Changing a nanobody against nucleoid-associated protein BARBAKC583_1239

A glycine, the middle one of three in a row, sits in a loop of the nucleoid-associated protein BARBAKC583_1239. Having no side chain, it leaves the backbone there unusually open. Nearby lie a short strand and helices that mix acidic residues with alanine, leucine and isoleucine.

The target sequence, which may be one domain of the protein: MNDMTNIMKKAKEMQQKMQQIQDEMVNLKVTGTAGGGLVSITLNGQNIISEVKIDPSLIKPEESEILEDLIMAAHNEAKEKISTAMAEKTQNITAGLPIPPGFKLPFS

The starting nanobody: EVKLVESGGGLVQPGGSLRLSCAASGSISSIVAAGWYRQTPGKQRDLVADIIRGDRIIYGDSVKGRFTISRDNTKNTVYLQMNSLKPEDTAVYYCYGLARRLRRYWGQGTQVTVSS

Structure prediction before any mutation:
């Protein structure tokens, strides 16, 4: 009884932590920039772009190659930042909890 | 591999001038942007100046009008002329480059100290 109750309490703690991770992922945002700030891209923890800012000086046909390069660079920076931020959040939230074999953590 | 080597840092009086150089060596293909960032201890790197495709120049707000970025494509070198230096300009200055395929290259940094 006491051993089963303790196992169920730890499982519930794990489930609550997993929900916390998922909730915080939606609210986690990072911004990548390129070209000295001419392009910026904001990602959330689900890797969804939530904001794109492009300096109007790049909105010309003759600037299309530069714009494309800066979009890709800004996005790749944001991807690096969001991956790091998610790994840190997951580690902090699950610190001290036993992870059952085969249990998958978000972004781990 | 691309290697970036900064030079020209040092100690200077307020109001003085320095010129930083960043020489690129190794296999350089299409460079999209090159420039300078600076960092004080405990802070993130701040934009100083950026040349995008060699034509468009962006300066950080705190250096605009005092610093000038330029390049010499025949030497694969980017320069930063720093005039009217202030103690607030004291930092490690990093050269960086952005190549096609989105690789960012950083130099080792050069110290600039503006002090009486």
């Amino acid at each position: 009884m006491n051993d089963m109750t303790n196992i169920m309490k730890k499982a519930k703690e794990m489930q609550q932590k997993m929900q916390q991770i998922q909730d915080e992922m939606v609210n986690l945002k990072v911004t990548g920039t390129a070209g000295g700030g001419l392009v910026s891209i904001t990602l959330n923890g689900q890797n969804i772009i939530s904001e794109v800012k492009i300096d109007p000086s790049l909105i010309k046909p003759e600037e299309s190659e530069i714009l494309e390069d800066l979009i890709m660079a800004a996005h790749n920076e944001a991807k690096e930042k969001i991956s790091t931020a998610m790994a840190e959040k997951t580690q902090n939230i699950t610190a001290g909890l036993p992870i059952p074999p085969g249990f998958k953590l978000p972004f781990s | 591999e691309v290697k970036l080597v900064e030079s020209g840092g040092g100690l200077v009086q307020p109001g003085g001038s320095l010129r930083l150089s960043c020489a690129a060596s190794g296999s350089i293909s299409s460079i999209v942007a090159a420039g300078w960032y600076r960092q004080t201890p405990g802070k993130q790197r701040d934009l100083v100046a950026d040349i995008i495709r060699g034509d468009r120049i962006i300066y950080g707000d705190s250096v605009k009008g005092r610093f000038t970025i330029s390049r010499d494509n025949t030497k694969n070198t980017v320069y930063l002329q720093m005039n009217s230096l202030k103690p607030e300009d004291t930092a490690v200055y990093y050269c960086y480059g952005l190549a096609r395929r989105l690789r960012r290259y950083w130099g080792q940094g050069t110290q600039v100290t503006v002090s009486s």

Every structure here is computed, and the effect of each change is inferred from those predictions rather than measured. Changes are always made to the binder, whose residues are numbered sequentially, not by an antibody scheme. Its three variable loops are CDR1, CDR2 and CDR3. Each round is compared with the parent, the best design so far. The starting nanobody cannot be placed on the target with confidence, so what its residues touch is unknown.

Round 1 changes aspartate 50 to glutamate in CDR2 and leucine 98 to arginine in CDR3. Predicted binding is weaker, and the parent stays. The variant's placement is also uncertain, so contacts cannot say whether the longer acid or the added charge is responsible.

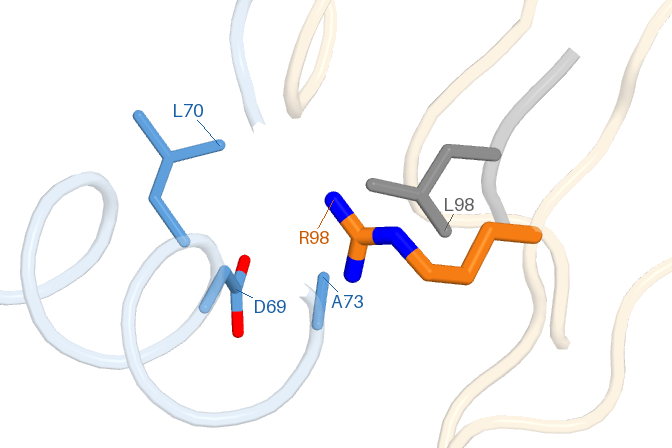
Leucine 98 to arginine near target Asp69, Leu70 and Ala73, with the old side chain gray, the new one orange and the target's residues blue. Throughout, dashed lines are the polar contacts of just the one model drawn; the discussion ignores those that don't recur across predictions.

Round 2 takes arginine 56 to glutamine in CDR2 and leucine 102 to methionine in CDR3. The design ranks about the same and is not kept. Removing a charge and making a hydrophobic side chain more flexible leaves the binding position unresolved.

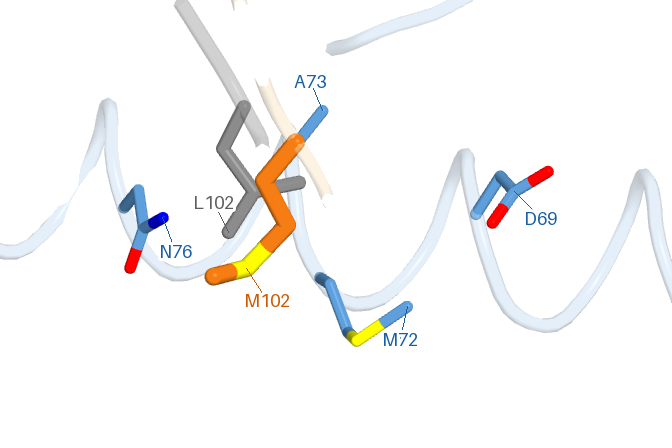
Leucine 102 to methionine, with target Asp69, Met72, Ala73 and Asn76.

Round 3 introduces two aromatic rings, changing isoleucine 58 to phenylalanine in CDR2 and arginine 104 to tyrosine in CDR3. Predicted binding holds about level, so the parent remains. Rings offer broad surfaces for packing, but no dependable interface emerges.

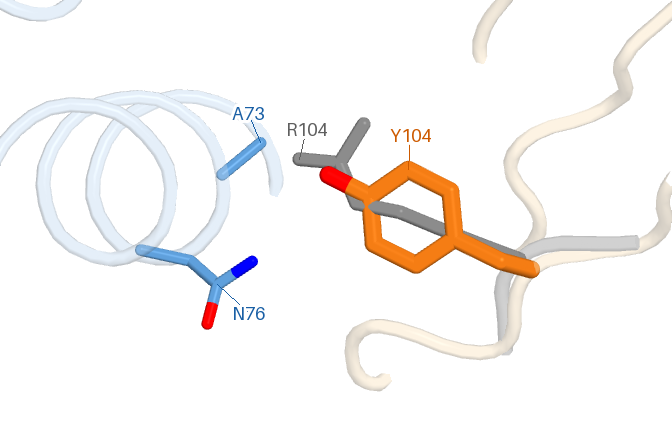
Arginine 104 to tyrosine near target Ala73 and Asn76, with the old binder overlaid on the new pose.

Round 4 combines arginine 53 to phenylalanine in CDR2 with leucine 102 to phenylalanine and arginine 104 to tyrosine. Together they are predicted to weaken binding and are dropped. Losing two positive charges may suit an acidic surface poorly, though there are no reliable contacts to confirm it.

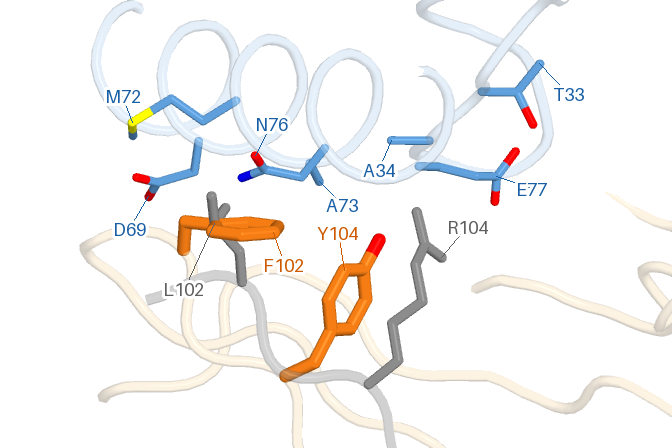
Leucine 102 to phenylalanine and arginine 104 to tyrosine, with target residues including Asp69, Ala73 and Glu77.

Round 5 changes aspartate 50 to serine, leucine 98 to phenylalanine and leucine 102 to valine. This variant ranks worse and is discarded, its placement unclear. It shares positions 50 and 98 with round 1, which hints that at least one is sensitive.

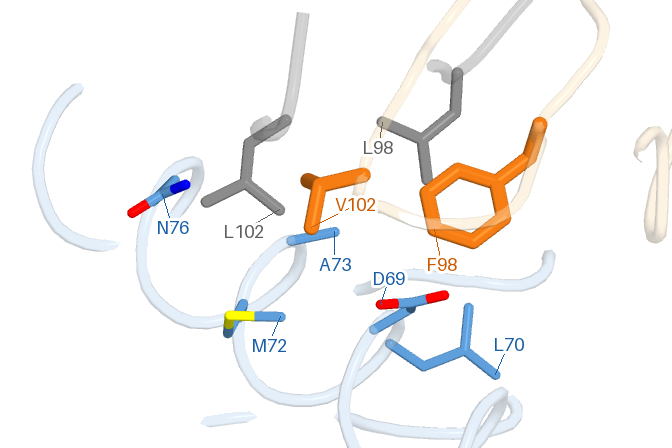
Leucine 102 to valine and leucine 98 to phenylalanine, with target residues including Leu70, Met72 and Ala73.

Round 6 stays within CDR2, changing isoleucine 52 to leucine and arginine 53 to tyrosine. The ranking hardly moves, and neither change is retained. Shifting a side-chain branch and trading a charge for a ring does not settle where the binder sits.

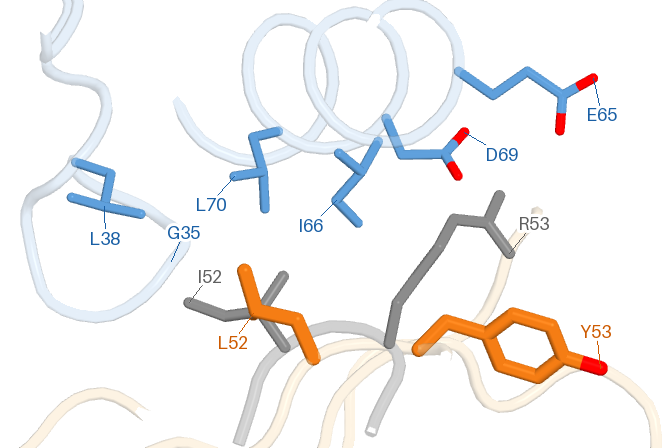
Isoleucine 52 to leucine and arginine 53 to tyrosine, with target residues including Gly35, Leu38, Ile66 and Asp69.

Round 7 pairs arginine 53 to phenylalanine with leucine 102 to tyrosine. Predicted binding is essentially unchanged, and the parent stands. Contacts remain unknown, but the result suggests that Phe53 alone does not account for round 4.

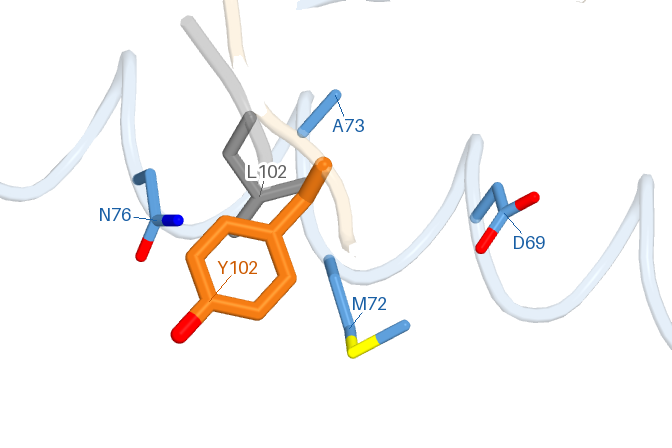
Leucine 102 to tyrosine beside target Asp69, Met72, Ala73 and Asn76.

Round 8 changes arginine 56 to leucine and arginine 104 to histidine. The design ranks level with the parent and is set aside, again without a trustworthy placement. Since two positive charges largely disappear here too, net charge alone seems an incomplete explanation for round 4.

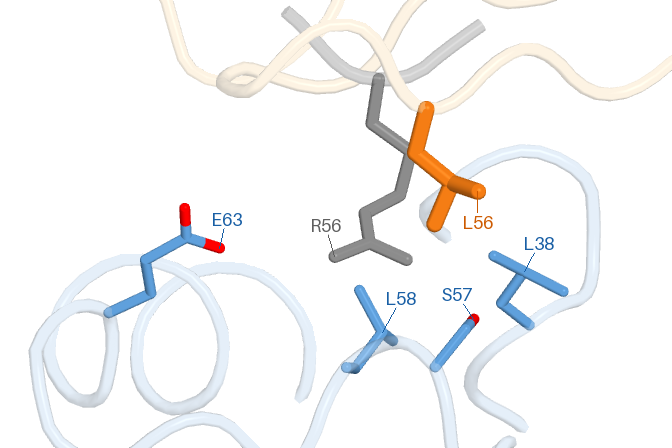
Arginine 56 to leucine, with target Leu38, Ser57, Leu58 and Glu63.

Round 9 reverses a charge with arginine 53 to glutamate and trims leucine 98 to alanine. Predicted binding is weaker, so both are dropped. Repulsion from the target's acids and lost hydrophobic bulk are each plausible, but the model is too uncertain to separate them.

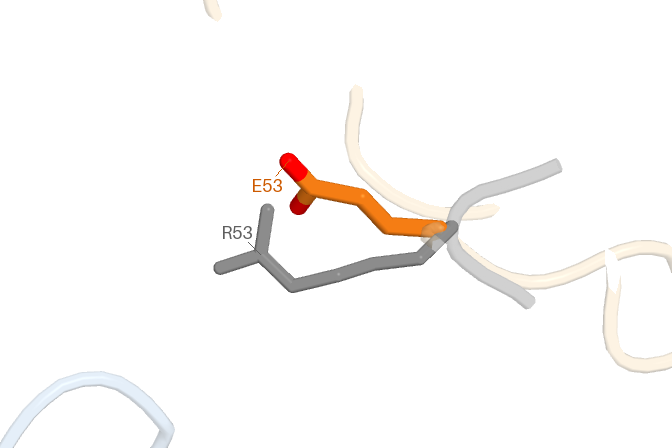
Arginine 53 to glutamate, with the old binder overlaid on the new pose and no target residue close enough to draw.

Round 10 changes aspartate 50 to leucine and, in CDR3, arginine 100 to glutamine and arginine 104 to glycine. The variant ranks worse and goes no further. It sheds three charged groups and may loosen CDR3, though no firm contacts point to a cause.

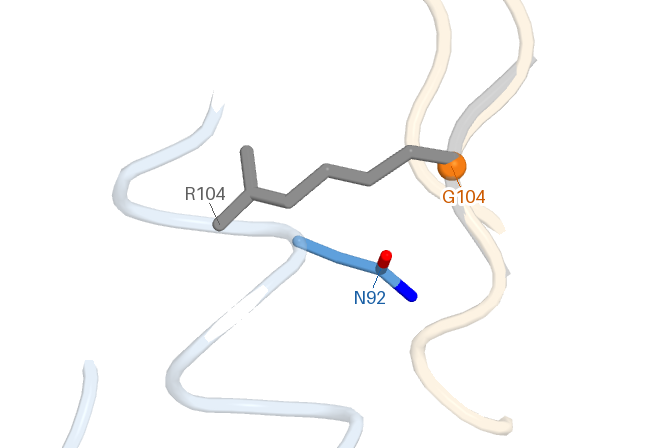
Arginine 104 to glycine near target Asn92, with the old binder overlaid on the new pose.

Round 11 alters CDR2 with aspartate 50 to histidine, arginine 53 to phenylalanine and arginine 56 to methionine. The combination is predicted to weaken binding and is rejected. Its interface is unresolved, but uncharged replacements at 53 and 56 have been tolerated before, so suspicion falls on position 50.

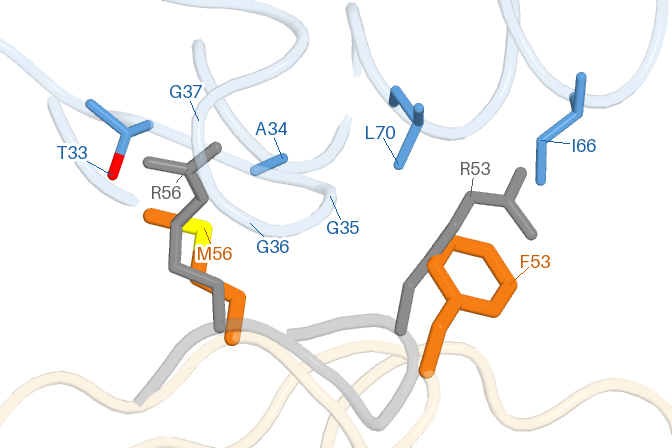
Arginine 56 to methionine and arginine 53 to phenylalanine near target residues including Gly35, Gly36 and Ile66, with the old binder overlaid on the new pose.

Round 12 changes serine 30 to asparagine in CDR1, arginine 56 to isoleucine and arginine 104 to lysine. It ranks much like the parent, which stays. Two of these swaps are conservative, and the binder still finds no definite position.

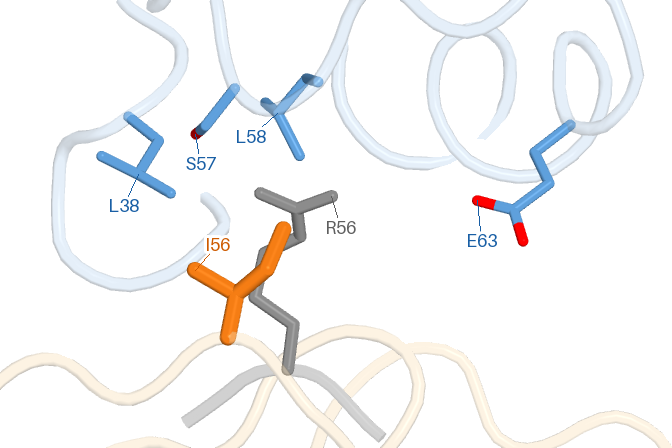
Arginine 56 to isoleucine beside target Leu38, Ser57, Leu58 and Glu63.

Round 13 takes aspartate 50 to leucine and arginine 100 to valine. Predicted binding weakens, and the pair is abandoned. As in round 10, both positions lose their charge, and with no reliable structure their effects cannot be told apart.

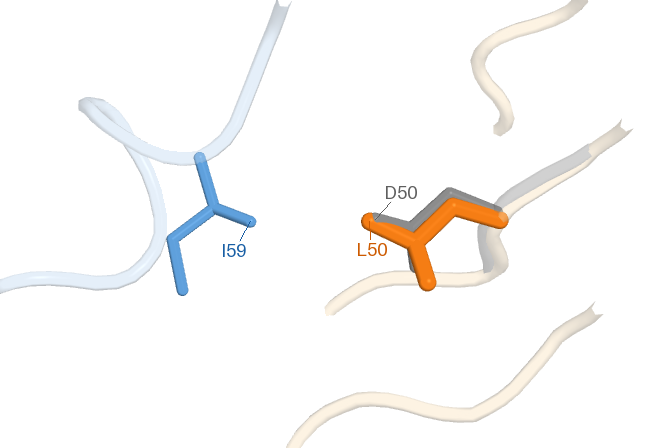
Aspartate 50 to leucine near target Ile59, with the old binder overlaid on the new pose.

Round 14 changes arginine 56 to glutamate, leucine 98 to glutamate and arginine 100 to glutamine. This design ranks worse and is not carried forward. Such a strong shift toward negative charge could repel the acidic helices, although the placement is too doubtful to show it.

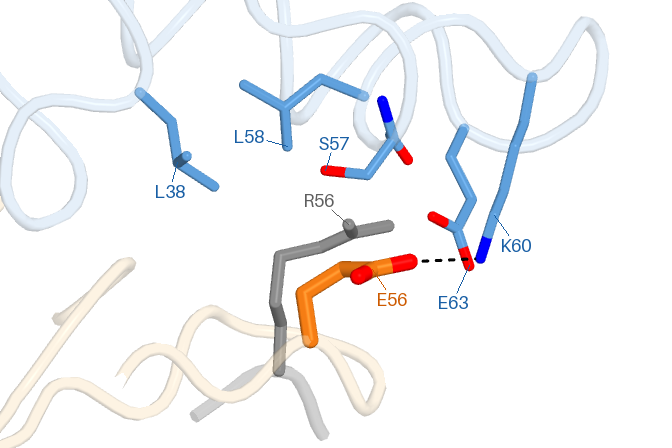
Arginine 56 to glutamate, with target residues including Leu38, Lys60 and Glu63.

Round 15 changes alanine 33 to aspartate and alanine 34 to valine in CDR1, and isoleucine 58 to valine in CDR2. None has known contacts in the parent. Predicted binding is stronger, and this design becomes the parent. Its contacts can now be read: binder Asp33 hydrogen-bonds to the backbone of target Gly35, and binder Val58 rests against target Gly36 and Leu38. Binder Val34 makes no consistent contact. The open glycine loop probably suits both a hydrogen-bond acceptor and a compact hydrophobic group, while Val34 might help shape the binder itself. The three arrive together, so none can take the credit.

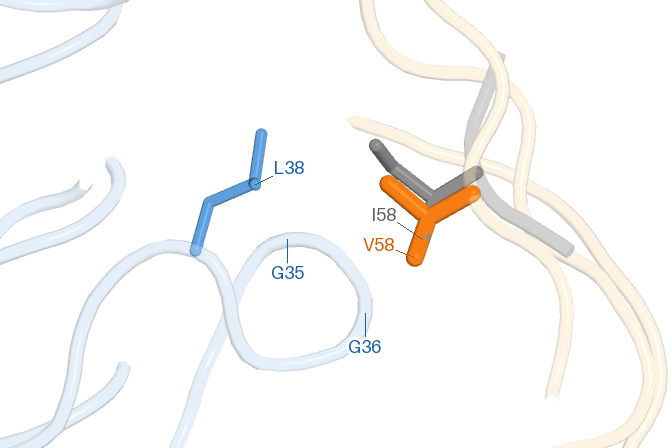
Isoleucine 58 to valine, with target Gly35, Gly36 and Leu38.

Round 16 changes arginine 56 to lysine and leucine 102 to alanine. In the parent, Arg56 hydrogen-bonds to the backbone of target Ser57 and forms a salt bridge with target Glu63, while Leu102 lies against target Met72 and Ala73. The variant ranks better, and both changes are kept. Lys56 gives up those polar contacts and leans on target Leu38, and Ala102 touches the same two residues as the leucine did. Elsewhere, binder Arg101 gains a backbone hydrogen bond to target Asp69, and binder Arg53 loses its salt bridge to that residue. Smaller side chains may let the loops sit closer, with lysine's carbon chain suiting the leucine, but the contacts do not clearly explain the gain.

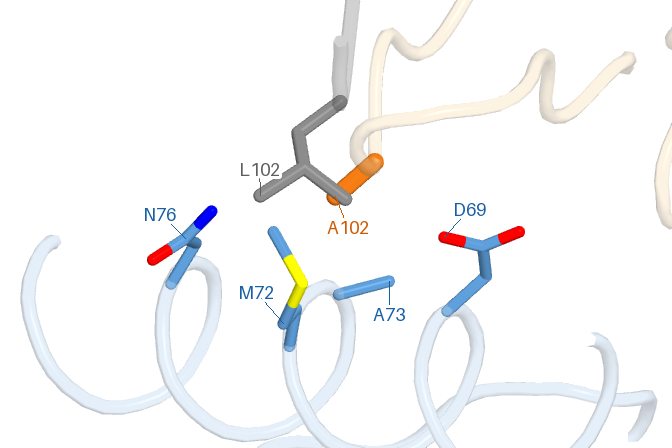
Leucine 102 to alanine, with target Asp69, Met72, Ala73 and Asn76.

Round 17 changes glycine 54 to asparagine in CDR2 and arginine 101 to methionine in CDR3. Gly54 has no lasting contact in the parent, and Arg101 makes the backbone hydrogen bond to target Asp69. The pair is predicted to strengthen binding and is adopted. Asn54 hydrogen-bonds to target Glu63 and nestles against it and Ile66, whereas Met101 has no regular partner. Binder Ala102 now reaches target Asn76, and binder Arg100 loses its packing and salt bridge with target Glu65. Asparagine can follow many of the turns that glycine allows while offering an amide to an acid, which may explain the result, though it is not tested alone.

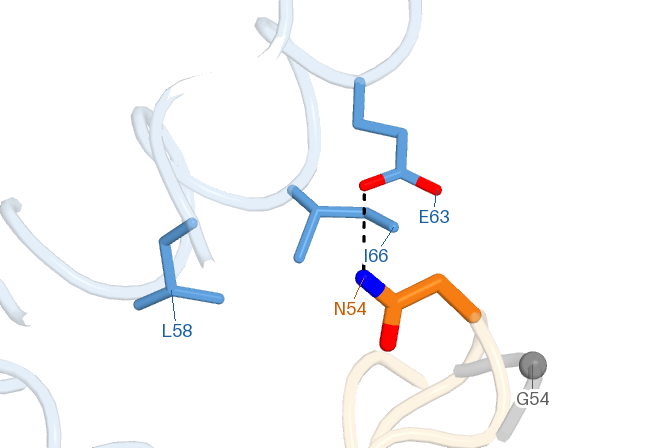
Glycine 54 to asparagine, with target Leu58, Glu63 and Ile66.

The best design overall carries the changes from rounds 15, 16 and 17. It ranks far better than the start, and its predicted interface is moderately confident.

Its sequence: EVKLVESGGGLVQPGGSLRLSCAASGSISSIVDVGWYRQTPGKQRDLVADIIRNDKIVYGDSVKGRFTISRDNTKNTVYLQMNSLKPEDTAVYYCYGLARMARRYWGQGTQVTVSS

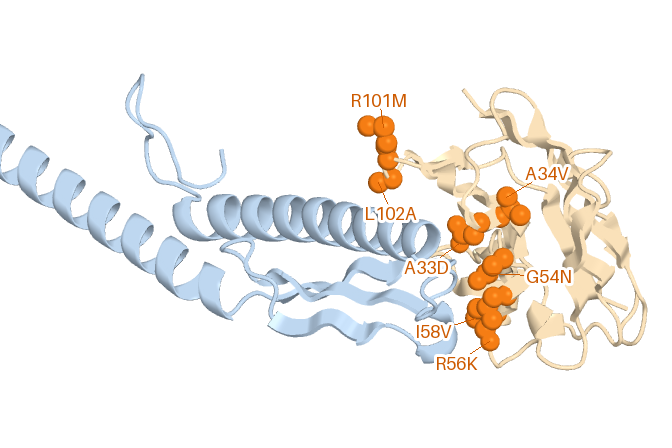
The whole final complex, with the target pale blue, the binder pale orange and the side chains that differ from the start as orange spheres.

At the target's glycine loop and Leu38, the predictions favor close packing by modest side chains. Binder Ile52 meets Gly35, framework Leu47 joins Asp50 and Val58 around Gly36, and Lys56 and Val58 cover Leu38. The hydrogen bond from binder Asp33 is not among the final contacts, so its role is uncertain.

Along the helices, the predictions favor hydrophobic contact bordered by hydrogen-bond donors and positive charge. Binder Val32 lies on target Asp69 and Leu70, binder Leu98 and the small Ala102 on target Ala73, and binder Arg53 and Asn54 on target Ile66. Three target acids have polar partners: Glu63 with Asn54, Asp69 with Arg100, and Glu77 with Arg104, which also hydrogen-bonds to the backbone of target Thr33 and Ala73.

The predictions argue against replacing binder Asp50, Leu98 or Arg100, and against glutamate at 53 or 56. Every such variant ranks worse, though always alongside other changes and without a reliable structure. Added aromatic rings bring no predicted gain in the starting design. What this target appears to favor is compact packing on its glycine loop and helix face, with arginine or an amide facing the surrounding acids.